# Fitting a minibinder to ATP synthase subunit epsilon

A proline sits in a loop beside a patch of hydrophobic strand residues, its ring offering a small nonpolar surface among charged neighbours. It belongs to our target, ATP synthase F1 subunit epsilon from Bacteroidota. The starting design, an 84-residue minibinder, lays two helices across this site.

Target sequence: MLLEIISPDKIIYSGEVTLVQLPGTKSSFEILKNHAHIISTLKKGTIRLIETGGTEKTFPVDGGLVENENNKIVVLTGGF

Starting binder: DPPVVFIEARDARELLARHAELAEAISRGELDPAGVRVRLRVPRLEVRGPEQREIFPRALRLFERFFRAAGLRLDRPLSDFEPQ

This is the structural model for those sequences.
């Protein structure tokens, strides 16, 4: 899957990933390959991801929005 | 007719922040999207720099997709986001 994390001013992350864990407004959730189309808000917390190849990375978020469509994930966040 | 909620912003970042607040309220069940209409009041916004020019439309479209999926009616002015 392709993940982008963007803010209003810049692209924070772009890469190929196998898992993304997101702090959804109501509960944390994960996006894996072939996950259904979803669009959801995020609360303050941490995005956790695993890159193709196994490297784990984390990014703080202060709320935002995520969409997954056809193995393309876009996270919009306001500031870090 | 459902009541109208106005969203105002002075710049691109504030506009996105107002959209995020509205989306959060819907997600938490604090706002019934069928019980309101939203009207954007956006003065001419300056979008500065090529990166912001590429990102801002993507960000706004993402919120519009969220609101459409949630069932929120949002009236937006045409062509309000021209650079100066």
């Amino acid at each position: 899957m392709l993940l982008e994390i963007i803010s209003p001013d810049k692209i924070i992350y772009s890469g190929e990933v196998t898992l993304v864990q997101l702090p959804g407004t109501k509960s944390s959730f994960e996006i894996l390959k072939n996950h259904a189309h979803i669009i959801s808000t995020l609360k303050k917390g941490t995005i956790r991801l695993i890159e193709t190849g196994g490297t784990e990375k984390t990014f703080p978020v202060d709320g935002g929005l995520v969409e997954n469509e056809n193995n393309k994930i876009v996270v919009l966040t306001g500031g870090f | 007719d459902p009541p109208v909620v106005f969203i105002e912003a002075r710049d691109a970042r504030e506009l996105l922040a107002r959209h995020a607040e509205l989306a959060e309220a819907i997600s938490r069940g604090e706002l019934d999207p069928a019980g309101v209409r939203v009207r954007l009041r956006v003065p001419r916004l300056e979008v500065r720099g090529p990166e912001q020019r590429e990102i801002f439309p993507r960000a706004l479209r993402l919120f519009e997709r969220f609101f459409r999926a949630a069932g929120l009616r949002l009236d937006r002015p045409l062509s309000d986001f021209e650079p100066q």

The structures here are computed, and every effect on binding comes from a calculation rather than a measurement. Each round makes replacements in the working design, meaning the best binder so far, and is judged against it.

## Round 1

Q: Binder E24, on helix 1, grazes target T41 and L42, while E51, on helix 2, rests against target K10. What do E24Q and E51V do?

A: Predicted affinity increases, and both enter the working design. Q24 hydrogen-bonds to target T25 and the backbone of L42, while V51 only brushes target D9 and K10. Binder R13 gains a hydrogen bond to the target's G79 backbone. An amide can donate hydrogen bonds where a carboxylate cannot, which may explain the gain, though V51 could contribute.

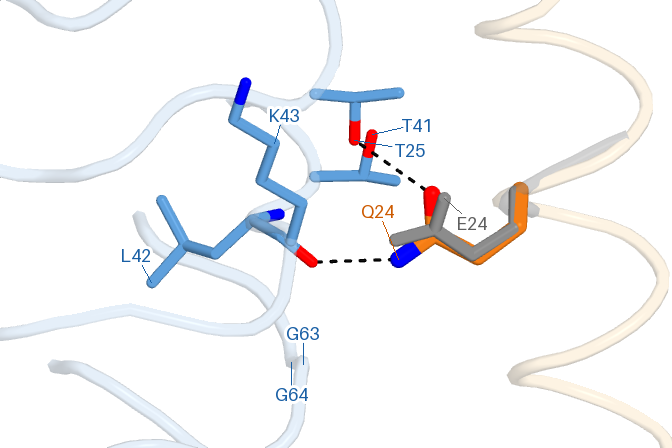
E24Q, with the old side chain in gray, the new one in orange, and target residues including T25, T41 and L42 in blue. In every panel, a dashed line is a polar contact in that particular model; some don't hold up in repeat predictions, and the text doesn't count them.

## Round 2

Q: Binder Q52 hydrogen-bonds to target D9, and F63, further along helix 2, sits against target L65, L76 and F80. How do Q52M and F63M fare?

A: Predicted affinity decreases. M52 trades the hydrogen bond for contact with target P8, and M63 loses target L76. Helix 1 also gives up contacts with target P8, G79 and F80. Flexible methionine may fill the hydrophobic patch less well than a ring.

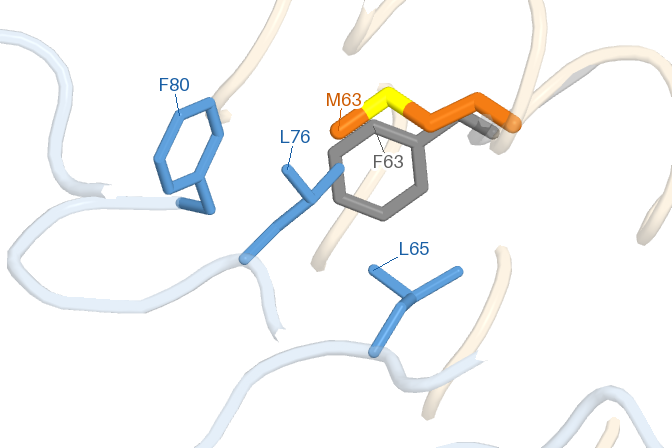
F63M beside target L65, L76 and F80.

## Round 3

Q: Binder F63 covers that hydrophobic patch, and R65 forms salt bridges with target E67 and E69. What follows from F63R and R65I?

A: There is a large decrease in predicted affinity. R63 keeps target L65 and hydrogen-bonds to the F80 backbone, but loses L76. I65 touches target I39 and cannot form salt bridges. Putting charge on a nonpolar surface while removing it from an acidic edge is probably a poor exchange.

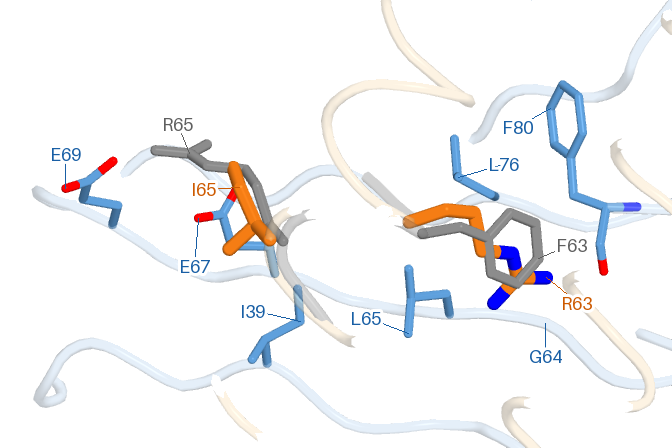
F63R and R65I among target I39, L65, E67, E69, L76 and F80.

## Round 4

Q: Binder Q24 hydrogen-bonds to target T25 and L42, as Q52 does to target D9. What if Q24E and Q52E turn both amides into acids?

A: The pair decreases predicted affinity. E24 has no lasting target contact, and E52 merely skims target P8 and D9. The loss of hydrogen-bond donors is a likely cause, in line with round 1, and target D9 may also repel E52.

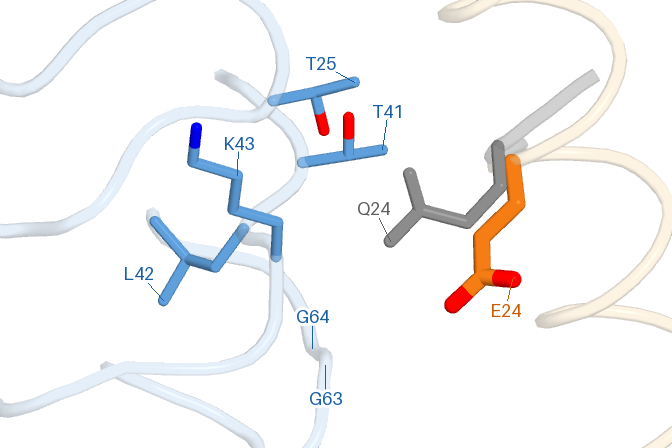
Q24E near target T25, T41 and L42.

## Round 5

Q: Binder Q52 bonds to target D9, and L62, on helix 2, lies against target L65 and E67. What happens with Q52R and L62Y?

A: Predicted affinity decreases sharply, and the binder can no longer be placed reliably. Tyrosine might be too bulky for this spot, but there are no dependable contacts to test that idea.

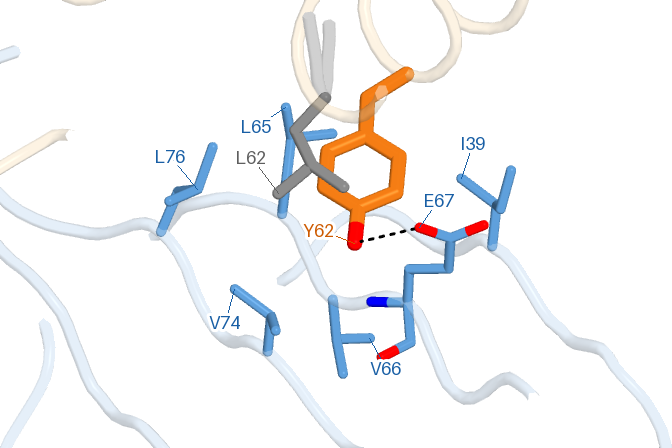
L62Y with target I39, L65, E67, V74 and L76.

## Round 6

Q: Binder D11, in a loop, and H19, on helix 1, make no consistent contact with the target. What comes of D11S and H19A?

A: Predicted affinity increases, so both are carried forward. Neither new residue engages the target, and binder R65 loses its salt bridge to target E69. The contacts do not explain this gain.

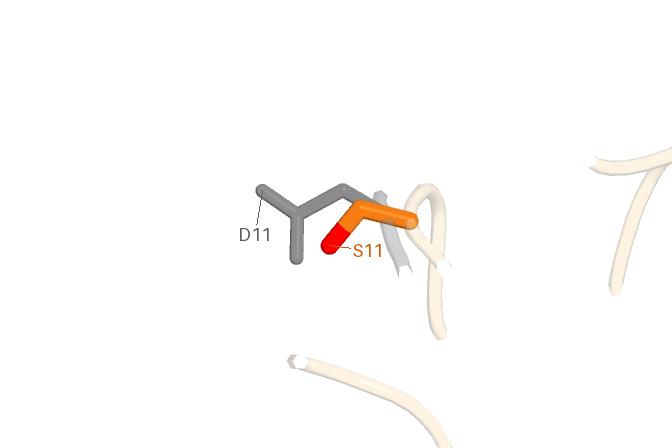
D11S, with no target residue close enough to be drawn.

## Round 7

Q: Binder F6, on the first strand, has no regular target partner, while A59, on helix 2, touches target L76. How does the design respond to F6E and A59E?

A: Its predicted affinity increases, and the working design takes both. E6 stays out of contact, whereas E59 spans target P8 and L76. Binder I55 picks up target I6 and binder L62 picks up target I39, although helix 1 loses some contact with target G79 and F80. Glutamate's longer carbon stem may fill space that alanine leaves open, but its effect cannot be separated from that of F6E.

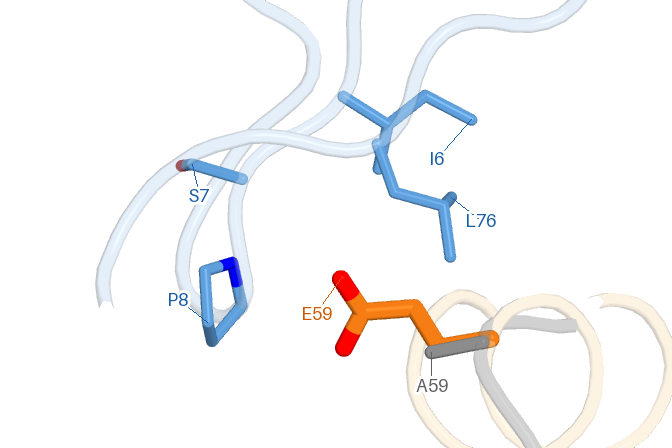
A59E beside target I6, S7, P8 and L76.

## Round 8

Q: Binder Q52 now only brushes target P8 and D9, while F63 still meets target L65, L76 and F80. What do Q52A and F63Y change?

A: They decrease predicted affinity. A52 settles against target D9, and Y63 holds target L65 and L76 but loses F80. The added hydroxyl may suit this nonpolar spot poorly, though shortening Q52 could matter too.

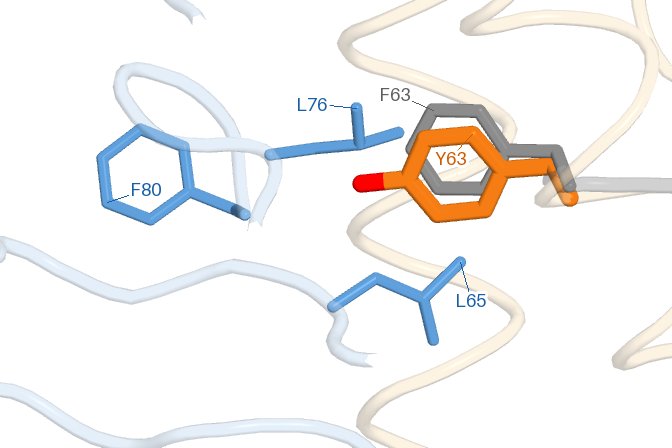
F63Y with target L65, L76 and F80.

## Round 9

Q: Binder L16, on helix 1, leans on target P8, and L62 reaches target I39, L65, E67 and L76. What is the effect of L16D and L62V?

A: Predicted affinity decreases steeply. D16 makes only glancing contact with target P8 and F80, and V62 retains just target L65 and L76. Aspartate is probably a poor partner for the proline ring, while valine seems too short to cover leucine's ground.

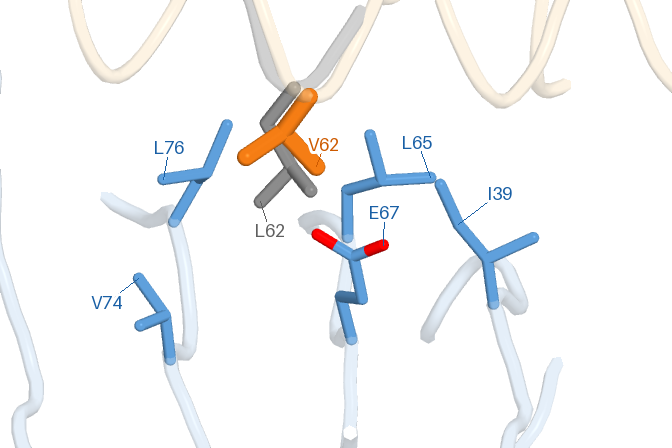
L62V near target I39, L65, E67 and L76.

## Round 10

Q: Binder S27, on helix 1, nestles against target T25 and T41, hydrogen-bonding to the latter, and Q52 skims target P8 and D9. What about S27T with Q52E?

A: The result is a large decrease in predicted affinity. T27 keeps the hydrogen bond, but its packing moves from target T41 to K26. E52 grazes only target P8, and binder L16 and A17 regain target F80. Threonine's extra methyl may disturb a close fit, though these modest changes hardly explain so large a loss, and Q52E could share the blame.

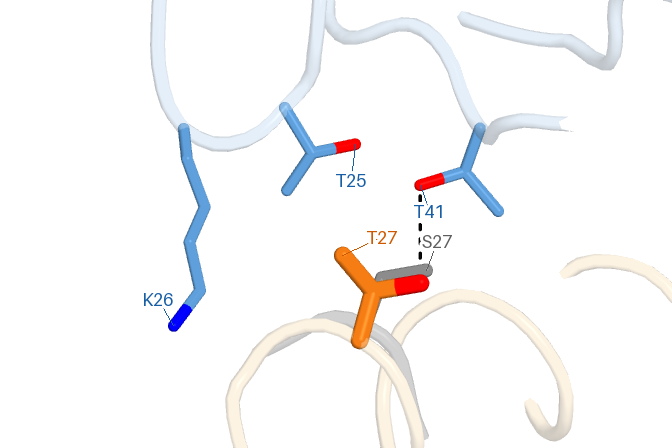
S27T beside target T25, K26 and T41.

## Round 11

Q: Binder E59 lies across target P8 and L76, near where L62 covers target I39, L65, E67 and L76. Where do E59K and L62Q lead?

A: Predicted affinity decreases markedly. K59 hydrogen-bonds to the backbone of target S7, and Q62 to the backbones of target L65 and V74. However, binder positions 16, 55 and 59 all lose target P8, and Q62 loses target I39. The new polar bonds apparently fail to repay the lost nonpolar contact.

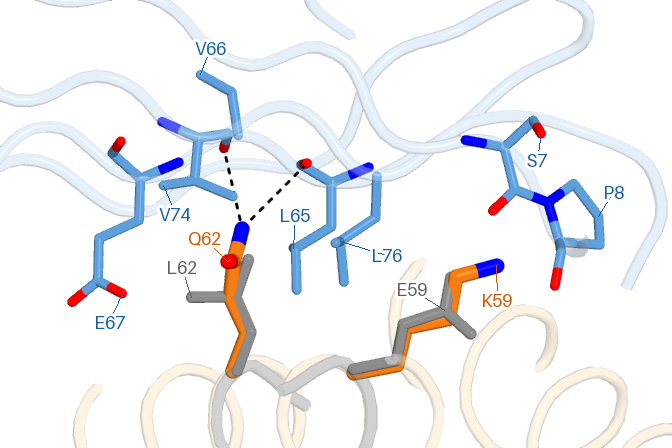
L62Q and E59K among target S7, P8, L65, V74 and L76.

## Round 12

Q: Binder L16 and E59 both touch target P8, and E59 also meets target L76. How do L16K and E59L compare?

A: Predicted affinity decreases. K16 keeps target P8 and adds hydrogen bonds to the G78 and G79 backbones, while L59 has the same partners as glutamate. Nearby, binder I55 swaps target I6 for D9, and binder L62 loses target L76. Branched leucine may crowd its neighbours, or lysine may pay a price for shedding water.

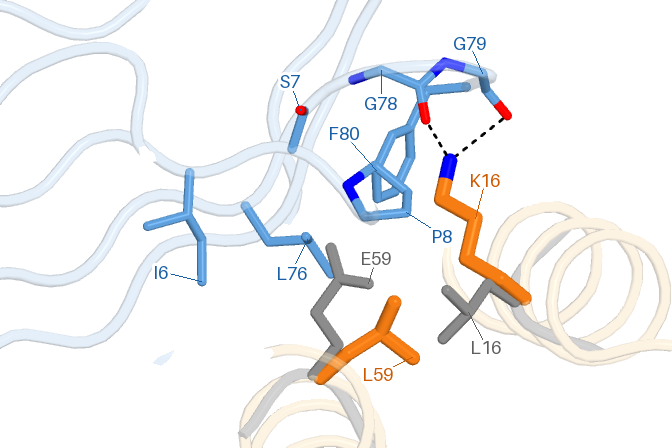
E59L and L16K near target P8, L76, G78 and G79.

## Round 13

Q: Binder R58 forms a salt bridge with target E4, and its neighbour E59 rests on target P8 and L76. What do R58G and E59D bring?

A: They bring a steep decrease in predicted affinity, with no trustworthy placement of the binder. Glycine cannot make the salt bridge, and both new residues tend to weaken helices, but these explanations rest on general chemistry alone.

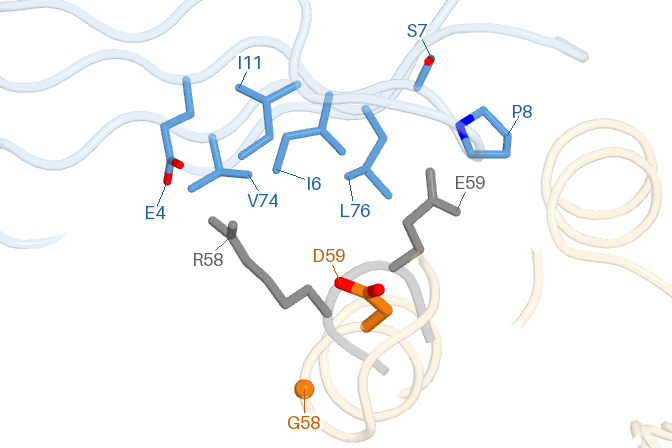
E59D and R58G, with the variant laid onto the earlier design's pose, near target E4, I6, P8 and L76.

## Round 14

Q: On helix 2, binder I55 fits against target I6, P8 and K10, while A69 just reaches target I39. What happens with I55V and A69Y?

A: Predicted affinity decreases greatly. V55 keeps only target I6, and Y69 lies against target I39. Binder V51 now meets target K10, and binder L16 and A17 meet target F80. Those additions may not offset a looser hold on the proline loop, although the bulky tyrosine could carry its own cost.

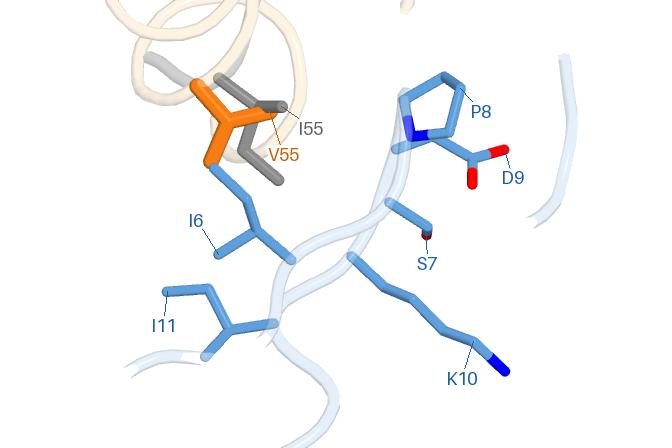
I55V beside target I6, P8 and K10.

## Round 15

Q: Binder L62 touches target I39, L65, E67 and L76, and F66, a helical turn away, covers target I39, T41 and L65. How do L62M and F66D turn out?

A: Predicted affinity decreases sharply, and the binder shifts position. M62 retains target I39 and E67, while D66 lands near the similarly charged target E69. Binder R28 approaches target K26, another pairing of like charges, and binder Q24 loses its bond to target T25. Removing the aromatic ring plausibly unseats this end of the interface.

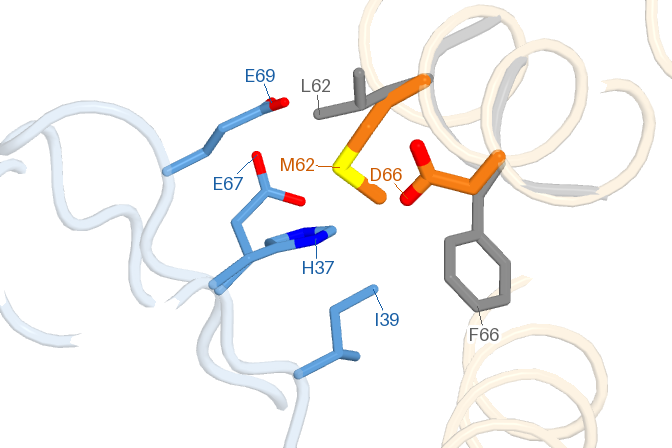
L62M and F66D, with the old binder laid onto the new pose, near target H37, I39, E67 and E69.

## Round 16

Q: Binder V51 lightly touches target D9 and K10, and F63 sits on target L65, L76 and F80. What results from V51E and F63K?

A: A large decrease in predicted affinity follows. E51 remains as peripheral as valine, while K63 loses target F80 and scarcely reaches L65 and L76. As in round 3, a charge in place of the ring is the likelier cause.

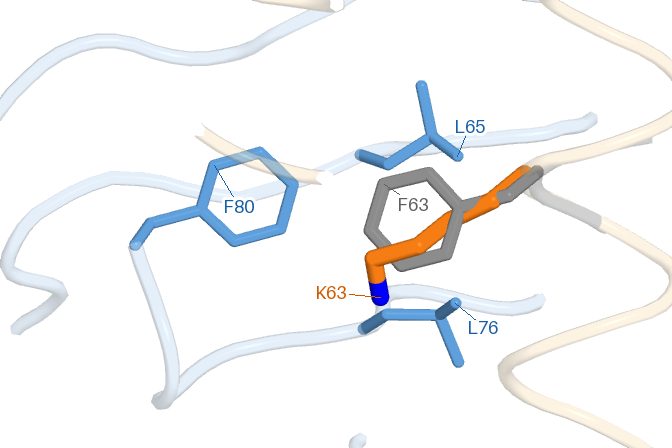
F63K with target L65, L76 and F80.

## Round 17

Q: Binder L16 contacts target P8, and F63 contacts target L65, L76 and F80. What if L16Y and F63Y put tyrosine at both positions?

A: Predicted affinity decreases substantially. Y16 keeps target P8, extends to L76 and T77, and hydrogen-bonds to the T77 backbone. Y63 again loses target F80, and binder I55 loses target P8. The larger residue at position 16 may disturb packing around the proline, compounding any cost of Y63.

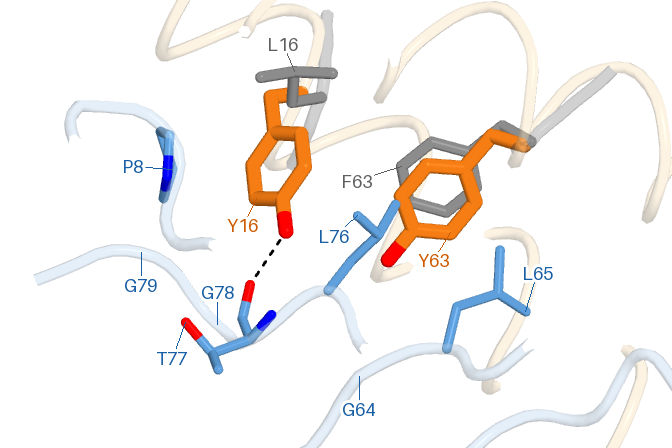
L16Y and F63Y among target P8, L65, L76 and T77.

## The resulting design

The best design is the one from round 7, carrying F6E, D11S, H19A, E24Q, E51V and A59E. Its predicted affinity is far higher than that of the starting binder, and its interface is modelled with confidence.

Final binder: DPPVVEIEARSARELLARAAELAQAISRGELDPAGVRVRLRVPRLEVRGPVQREIFPRELRLFERFFRAAGLRLDRPLSDFEPQ

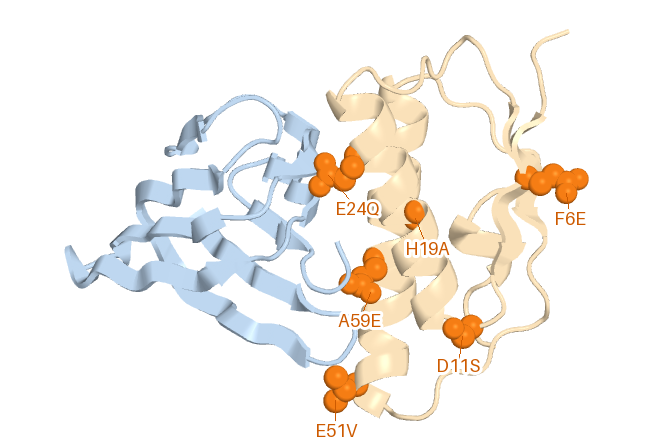
The whole final complex, with the target in pale blue, the binder in pale orange, and side chains that differ from the start as orange spheres.

## What this target wants

Because replacements come in pairs, preferences at single positions are inferences. The predictions favor a hydrophobic face on helix 2, with binder L62, F63 and F66 covering target I39, L65, L76 and F80. Leucine at 62 and phenylalanine at 63 look particularly well suited, since every pair that alters either lowers predicted affinity.

Around target P8, the predictions favor the aliphatic side chains of binder L16 and I55, together with glutamate at 59, which appears to offer useful reach. At the edges they favor matched polar groups: binder R13, R58 and R65 opposite target D9, E4 and E67, respectively, and the amide of binder Q24 and small hydroxyl side chain of S27 beside target T25, T41 and L42. Binder Q52 makes little contact, yet no design that replaces it comes out ahead.

The predictions disfavor charge at binder positions 63 and 66, shorter side chains at 55 and 62, and new hydrogen bonds gained at the expense of packing around the proline.